# Shaping a minibinder against a Winkia DNA primase

The target is a DNA primase from Winkia, possibly just one domain of it. The site is a set of helices and loops rich in acidic residues, and the 64-residue binder meets it with three strands. Structures and outcomes here are all computed, so each change in binding is a prediction rather than a measurement.

Target sequence: MRKKGKKVPRIPADQLGVDLAELVRNLRIVTSNRRGEELWVDVSNRRQLSRVAQGYAWLLEEVADCAGLARRDLLHGTEELSDSVDGDEDLDLLAVTLLENALASDMAGLQRALEDVDIEDVDIVAEIVGEMGGHLLRLQLEPAQVREALVQVADKYDADIADVVDGVEDEDEDEAEIEDVEIEDDEEEEW

Starting binder: MSRYRLIIRIRERRRGGRPVRVFRFIVEYWEDGRWRYFPETVISEDDDEEAREVERELRRRFAR

Co-folded model of the target and the binder:
């Protein structure tokens, strides 16, 4: 008689041990005019990467609640992002897979995906997870809607953090690391 | 005729104690009445030839 395996529960947000305020800041940056800036998260191992992915998933759910989005819309967005990733881009696929499993509360799937992440890549993957989280919000919400929801979510933690999130500027003066390219041929500019 | 914006971010990281450049390419493109996203990552160690080829391919793919 085999023992029935127990599903591993998703870690509650207050037990993750991650700086959720820092993750909120990252989500604000990637959904603002500062979206070229680095999304810094101090991650050195797979366990920390797992906690960061779960932290973003919790925050995305809180933002969705504030903005009136269903959890299934977030999960559908991960499918769209996954379809957008070229099959040879392992880090992007790994990041979206981590986020998808965290959002689905599939901890066994999350663990399996983590095993594919090389230790030297955990910090890069953590940055990409944050970028993907921001893109998920922007698939459904305009920048102003994201800003308002993130301020409300941040305010649950600390009013000072909400002020930081609200204070991110619209002016894009720090674009040294960003290169924008508009449509090159303008003979067909009619819409 | 498609419309797009290409965002290129370059970050220096360390792999095995050696500096590498991580290129993040993000194409924002208009499709079915909304902006969509197409990301791509290239890690360069000695030169950036692959990253330049990816940039050219993305511009070709999403232009015209």
């Amino acid at each position: 008689m085999r023992k029935k395996g127990k599903k591993v529960p998703r870690i509650p947000a207050d037990q993750l041990g991650v700086d959720l305020a820092e993750l909120v800041r990252n989500l604000r940056i990637v959904t603002s005019n500062r979206r070229g800036e680095e999304l810094w998260v101090d991650v050195s191992n797979r366990r920390q990467l797992s906690r960061v992915a779960q932290g973003y998933a919790w925050l995305l759910e809180e933002v969705a609640d504030c903005a009136g989005l269903a959890r299934r819309d977030l999960l559908h967005g991960t499918e769209e992002l996954s379809d957008s990733v070229d099959g040879d881009e392992d880090l992007d696929l790994l990041a979206v897979t981590l986020l998808e499993n965290a959002l689905a509360s599939d901890m066994a799937g999350l663990q399996r995906a983590l095993e594919d992440v090389d230790i030297e890549d955990v910090d890069i993957v953590a940055e990409i997870v944050g970028e993907m989280g921001g893109h998920l919000l922007r698939l459904q919400l305009e920048p102003a809607q994201v800003r308002e929801a993130l301020v409300q979510v941040a305010d649950k933690y600390d009013a000072d953090i909400a002020d930081v999130v609200d204070g991110v500027e619209d002016e894009d003066e720090d674009e040294a690391e960003i290169e924008d390219v508009e449509i090159e041929d303008d003979e067909e500019e009619e819409w | 005729m498609s419309r797009y914006r290409l965002i290129i971010r370059i970050r220096e990281r360390r792999r095995g104690g050696r500096p590498v450049r991580v290129f993040r390419f993000i194409v924002e493109y208009w499709e079915d009445g909304r902006w969509r996203y197409f990301p791509e990552t290239v890690i360069s160690e000695d030169d950036d030839e692959e990253a330049r080829e990816v940039e050219r391919e993305l511009r070709r793919r999403f232009a015209r």

Swaps always name binder residues. Each variant is compared with the baseline, the best design so far.

## 1. R36Q

Binder R36, on strand 3, forms a salt bridge with target E80. Replacing it with glutamine leaves predicted binding about unchanged, and the starting design remains the baseline. Q36 only grazes target L139. The bridge seems dispensable here, perhaps because binder R34 also pairs with target E80.

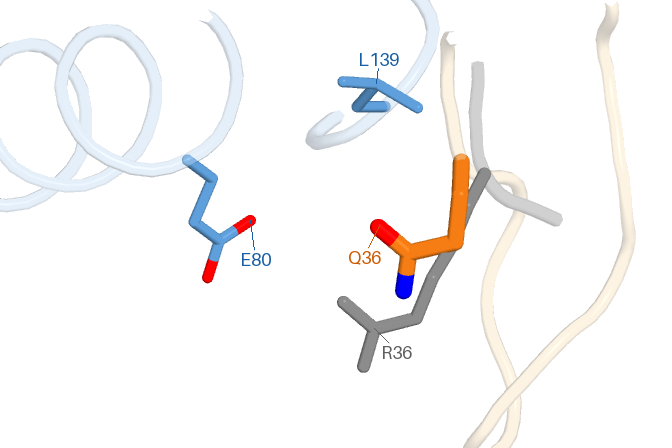
R36Q beside target E80 and L139, with the old side chain gray, the new one orange and target residues blue. In every panel, a dashed line is a polar contact in that particular model; some don't hold up in repeat predictions, and the text doesn't count them.

## 2. L6F/E28S

Binder L6, on strand 1, brushes target E179 and D180, while E28, on strand 2, pairs with target R35. Predicted affinity falls, and the pair is dropped. No reliable pose emerges, so neither the lost charge nor the larger ring can be singled out.

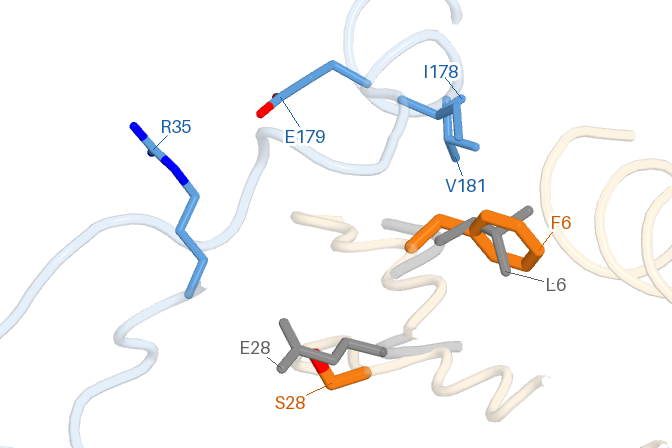
L6F/E28S with target R35, I178, E179 and V181.

## 3. I8H

Binder I8, on strand 1, has no consistent contact with the target. Histidine is predicted to weaken binding and is not kept. The pose is uncertain and contacts offer no explanation, though isoleucine may help support the binder's own fold.

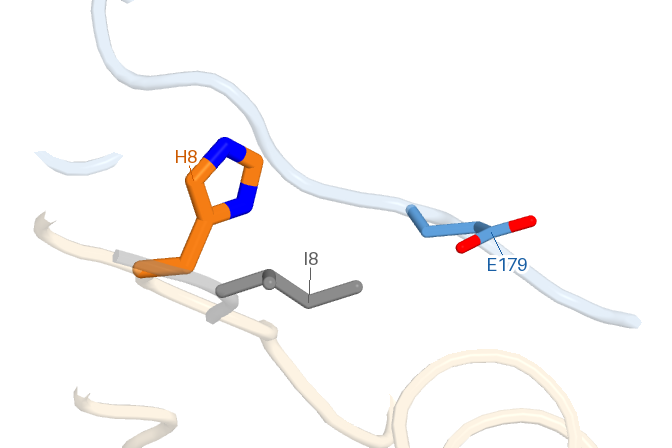
I8H near target E179.

## 4. E40Q

Binder E40, on strand 3, lies against target E89 and close to D86, both negative like itself. The modelled interaction stays about as strong, so the baseline stands. Q40 just reaches target D92, and binder I26 loses target H135 as the pose shifts. Neutralizing this position is apparently not enough to help.

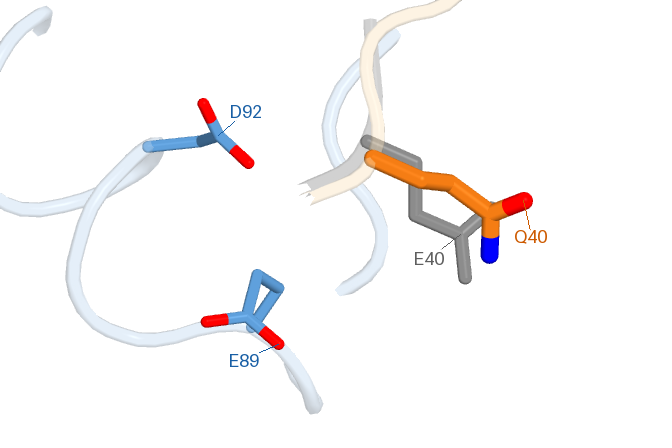
E40Q with target E89 and D92.

## 5. Y37F/E40K

On strand 3, binder Y37 rests on target H135, R138 and L139 and makes a backbone hydrogen bond to S84, while E40 sits among target acids. Predicted affinity rises, and this variant becomes the baseline. F37 keeps the tyrosine's contacts, and K40 lightly touches target D86, D88 and D92. A positive charge plausibly suits that loop, but the gain belongs to the pair.

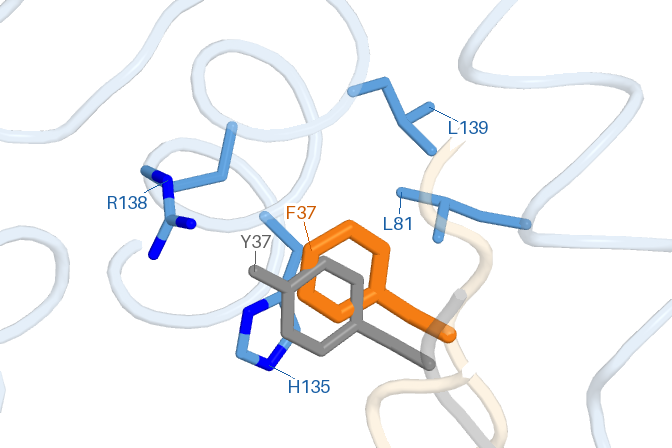
Y37F with target L81, H135, R138 and L139.

## 6. R5F

In the baseline, binder R5 on strand 1 sits near another positive charge, target R138. With phenylalanine, the modelled interaction gets much stronger, and the swap is carried forward. F5 packs against target R34 and E177. In the shifted pose, binder I7 and E28 also engage target R34, and binder R9 meets target G36. The likely benefit is relief from repulsion, plus a flat ring for the target arginine to lie against.

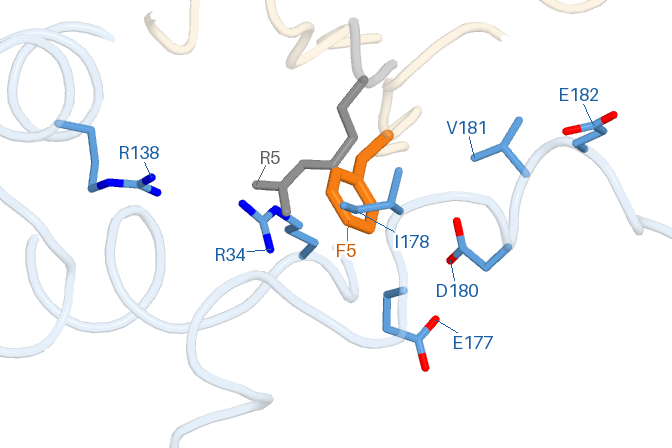
R5F with target R34, R138, E177 and neighboring residues.

## 7. R24M/F38H

Binder R24, on strand 2, bridges to target D92 and E131 and packs against I128. Binder F38, on strand 3, skims target S84 and D86. Predicted binding is reduced, and both swaps are discarded. M24 touches target E127 and E131 but cannot pair with their charges, while H38 hydrogen-bonds to the target S84 backbone. The lost salt bridges are a plausible cause, although neither swap is tested alone.

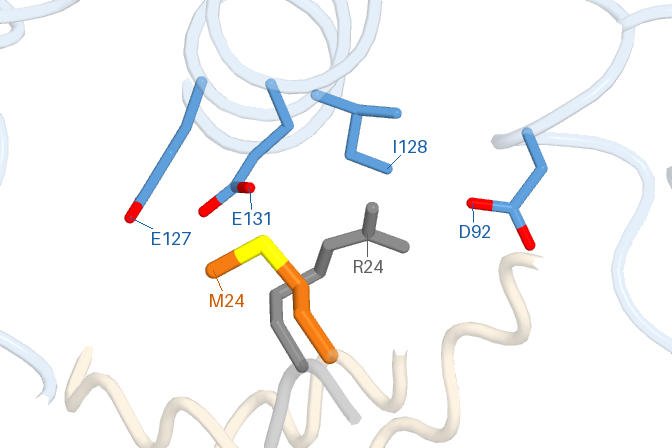
R24M with target D92, E127, I128 and E131.

## 8. Y4F/F37Y

Binder Y4, on strand 1, hardly meets target V181, and F37 lies on target H135, R138 and L139. Together these swaps are predicted to weaken binding, so the baseline holds. F4 has no lasting contact, and Y37 trades target R138 for L81. Binder R36 loses target E80, and binder P39 loses target M132. The hydroxyl may displace strand 3, but Y4F could also contribute.

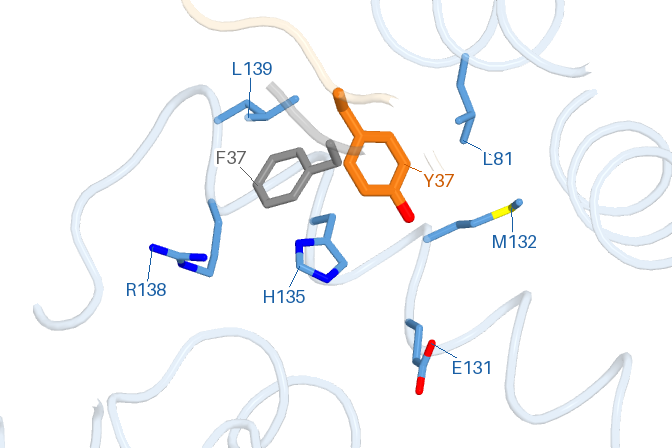
F37Y with target L81, H135, R138, L139 and nearby residues.

## 9. P39F

Binder P39, on strand 3, contacts target D92 and M132. The modelled interaction gets stronger with phenylalanine, giving a new baseline. F39 nestles among target L81, S84, V85, M132 and H135, and forms backbone-to-backbone hydrogen bonds with S84 and D86. Two effects probably combine: the ring fills a largely nonpolar pocket, and the backbone gains the NH donor that proline lacks. Binder R24 also switches from target D92 to E127, while binder I26 and E28 gain target E131 and H135, respectively.

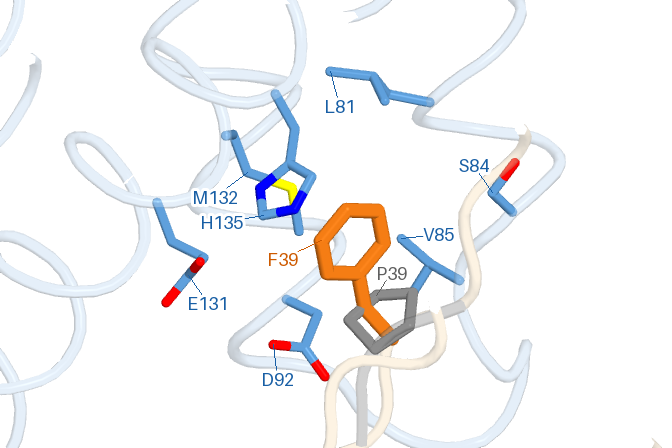
P39F with target L81, S84, V85, M132, H135 and nearby residues.

## 10. F38E/F39L

Binder F38 leans on target S84, and F39 occupies the pocket beside it. Predicted affinity drops, and both phenylalanines stay. L39 preserves the backbone hydrogen bonds but no longer packs against target L81 or S84, while binder E38 lands near the like-charged target D86. Poorer filling, repulsion or both could be responsible.

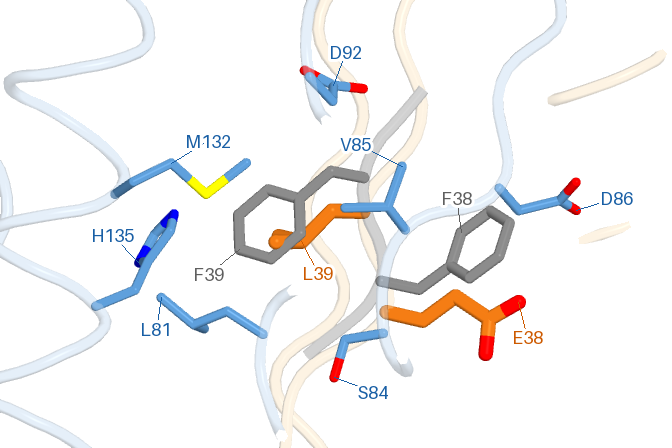
F38E/F39L with target L81, S84, V85, D86, M132 and nearby residues.

## 11. K40E

Binder K40 now makes a salt bridge with target D86. Restoring glutamate sharply reduces predicted binding, so lysine is retained. The variant has no dependable pose, but charge is the likely explanation, since an attraction gives way to an acid facing an acidic loop.

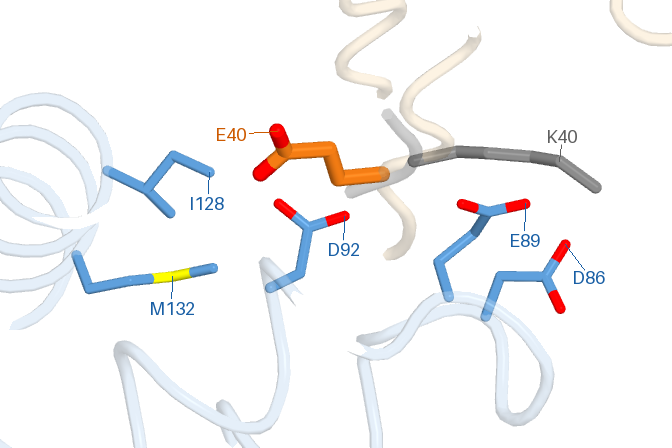
K40E laid onto the baseline pose, with target D86, E89, D92, I128 and M132.

## 12. I26S

Binder I26, on strand 2, packs against target E131. With serine the modelled interaction gets weaker, and the baseline is kept. S26 hydrogen-bonds to target E131, but binder R9 stops packing there and binder E28 loses its bond to target H135. One new hydrogen bond apparently cannot replace the bulk of a branched side chain that also favors strands.

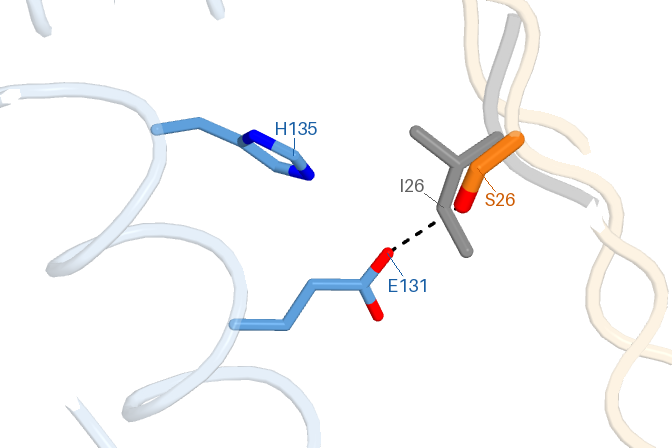
I26S with target E131 and H135.

## 13. E28R

Binder E28 forms salt bridges with target R34 and R138 and a hydrogen bond with H135. Reversing its charge is predicted to weaken binding greatly, and the swap is rejected. R28 finds target E173 but sits near the positive R138, and binder F5 and I7 both lose target R34. This basic patch on an otherwise acidic target appears to call for a negative partner.

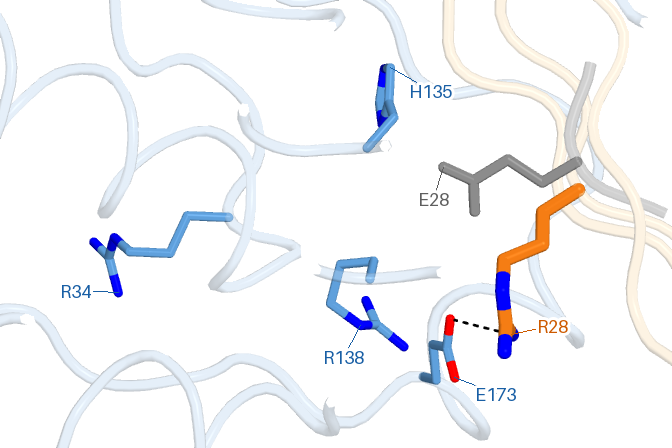
E28R with target R34, H135, R138 and E173.

## 14. F5D/F37R

Binder F5 rests on target R34, and F37 covers target H135, R138 and L139. Predicted affinity falls, leaving the baseline in place. D5 only grazes target I178. R37 keeps the backbone bond to target S84 and hydrogen-bonds to H135, but brings a positive charge close to R138. Both rings lose their packing, and either loss might matter.

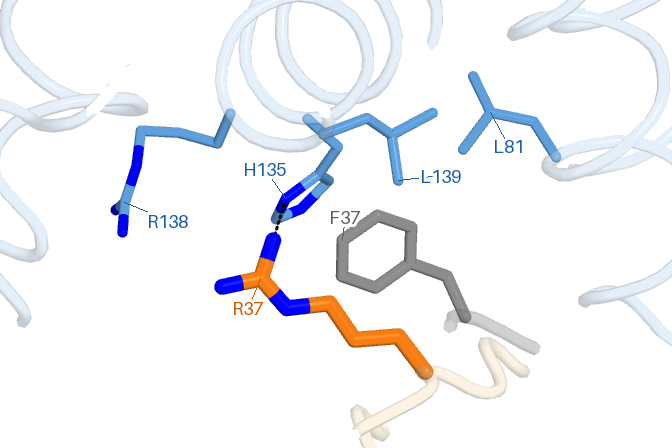
F37R with target L81, H135, R138 and L139.

## 15. F37T/T41R

Binder F37 spans target H135, R138 and L139, while T41, further along strand 3, hydrogen-bonds to target D92 through both backbone and side chain. The modelled interaction gets far weaker, and neither swap is kept. No trustworthy pose is found. Threonine may be too small at 37, or arginine too long at 41 despite its complementary charge.

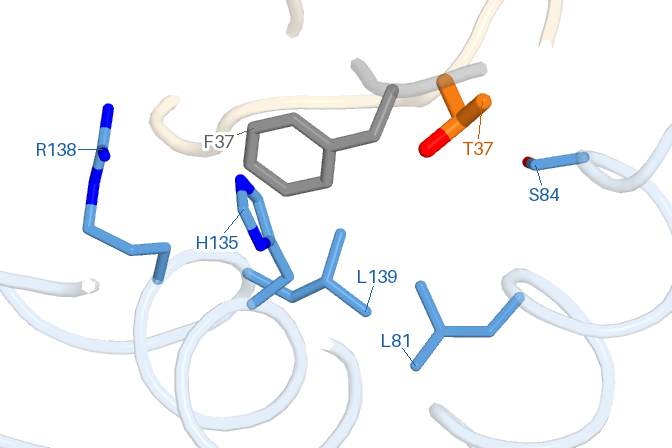
F37T laid onto the baseline pose, with target L81, S84, H135, R138 and L139.

## 16. F5G

Binder F5 lies against target R34, and glycine removes its side chain altogether. Predicted binding is reduced, so phenylalanine remains. G5 scarcely reaches target V181. Binder I7 loses target R34, and binder R9 and I26 stop packing against target E131. This suggests that the ring contributes something beyond the removal of the original positive charge, though glycine may also loosen the strand.

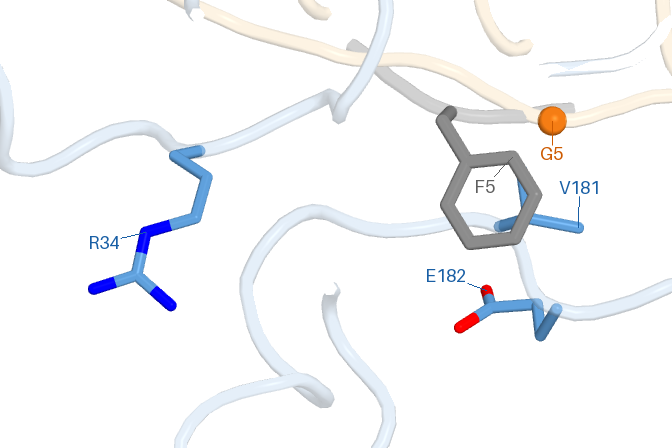
F5G with target R34, V181 and E182.

## What this target wants from a binder

The best design is variant 9, carrying R5F/Y37F/P39F/E40K. Its modelled interface is confident, and its predicted binding is much stronger than that of the starting design.

Final binder: MSRYFLIIRIRERRRGGRPVRVFRFIVEYWEDGRWRFFFKTVISEDDDEEAREVERELRRRFAR

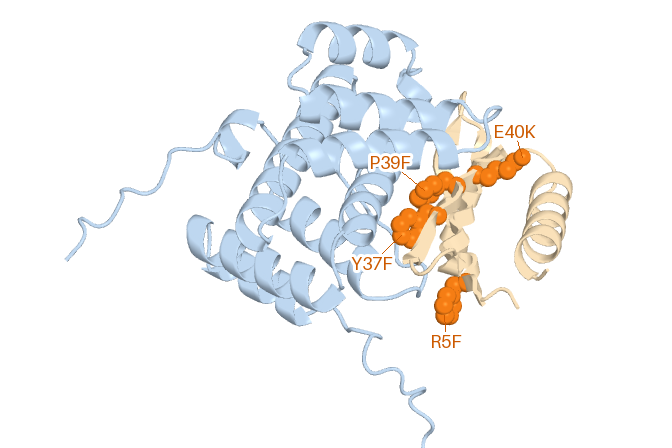
The final complex, with the target pale blue, the binder pale orange and side chains that differ from the start as orange spheres.

The predictions favor an interface built around binder strand 3. Position 39 suits a large hydrophobic side chain against target L81, V85 and M132, with a backbone free to hydrogen-bond. Position 40 favors a positive charge beside target D86. A ring at 37 and threonine at 41 are worth keeping, although they are only varied alongside other swaps.

On the other strands, the predictions favor an aromatic ring at binder position 5 against target R34, nonpolar bulk at 26, and an acid at 28 between target R34 and R138. Binder arginines 9, 11, 13, 15 and 24 pair with target acids from D121 to E131, though none is tested alone.

The features to avoid are positive charge near target R138, negative charge near target D86, proline at binder position 39, very small residues at 5 and 26, and histidine at 8.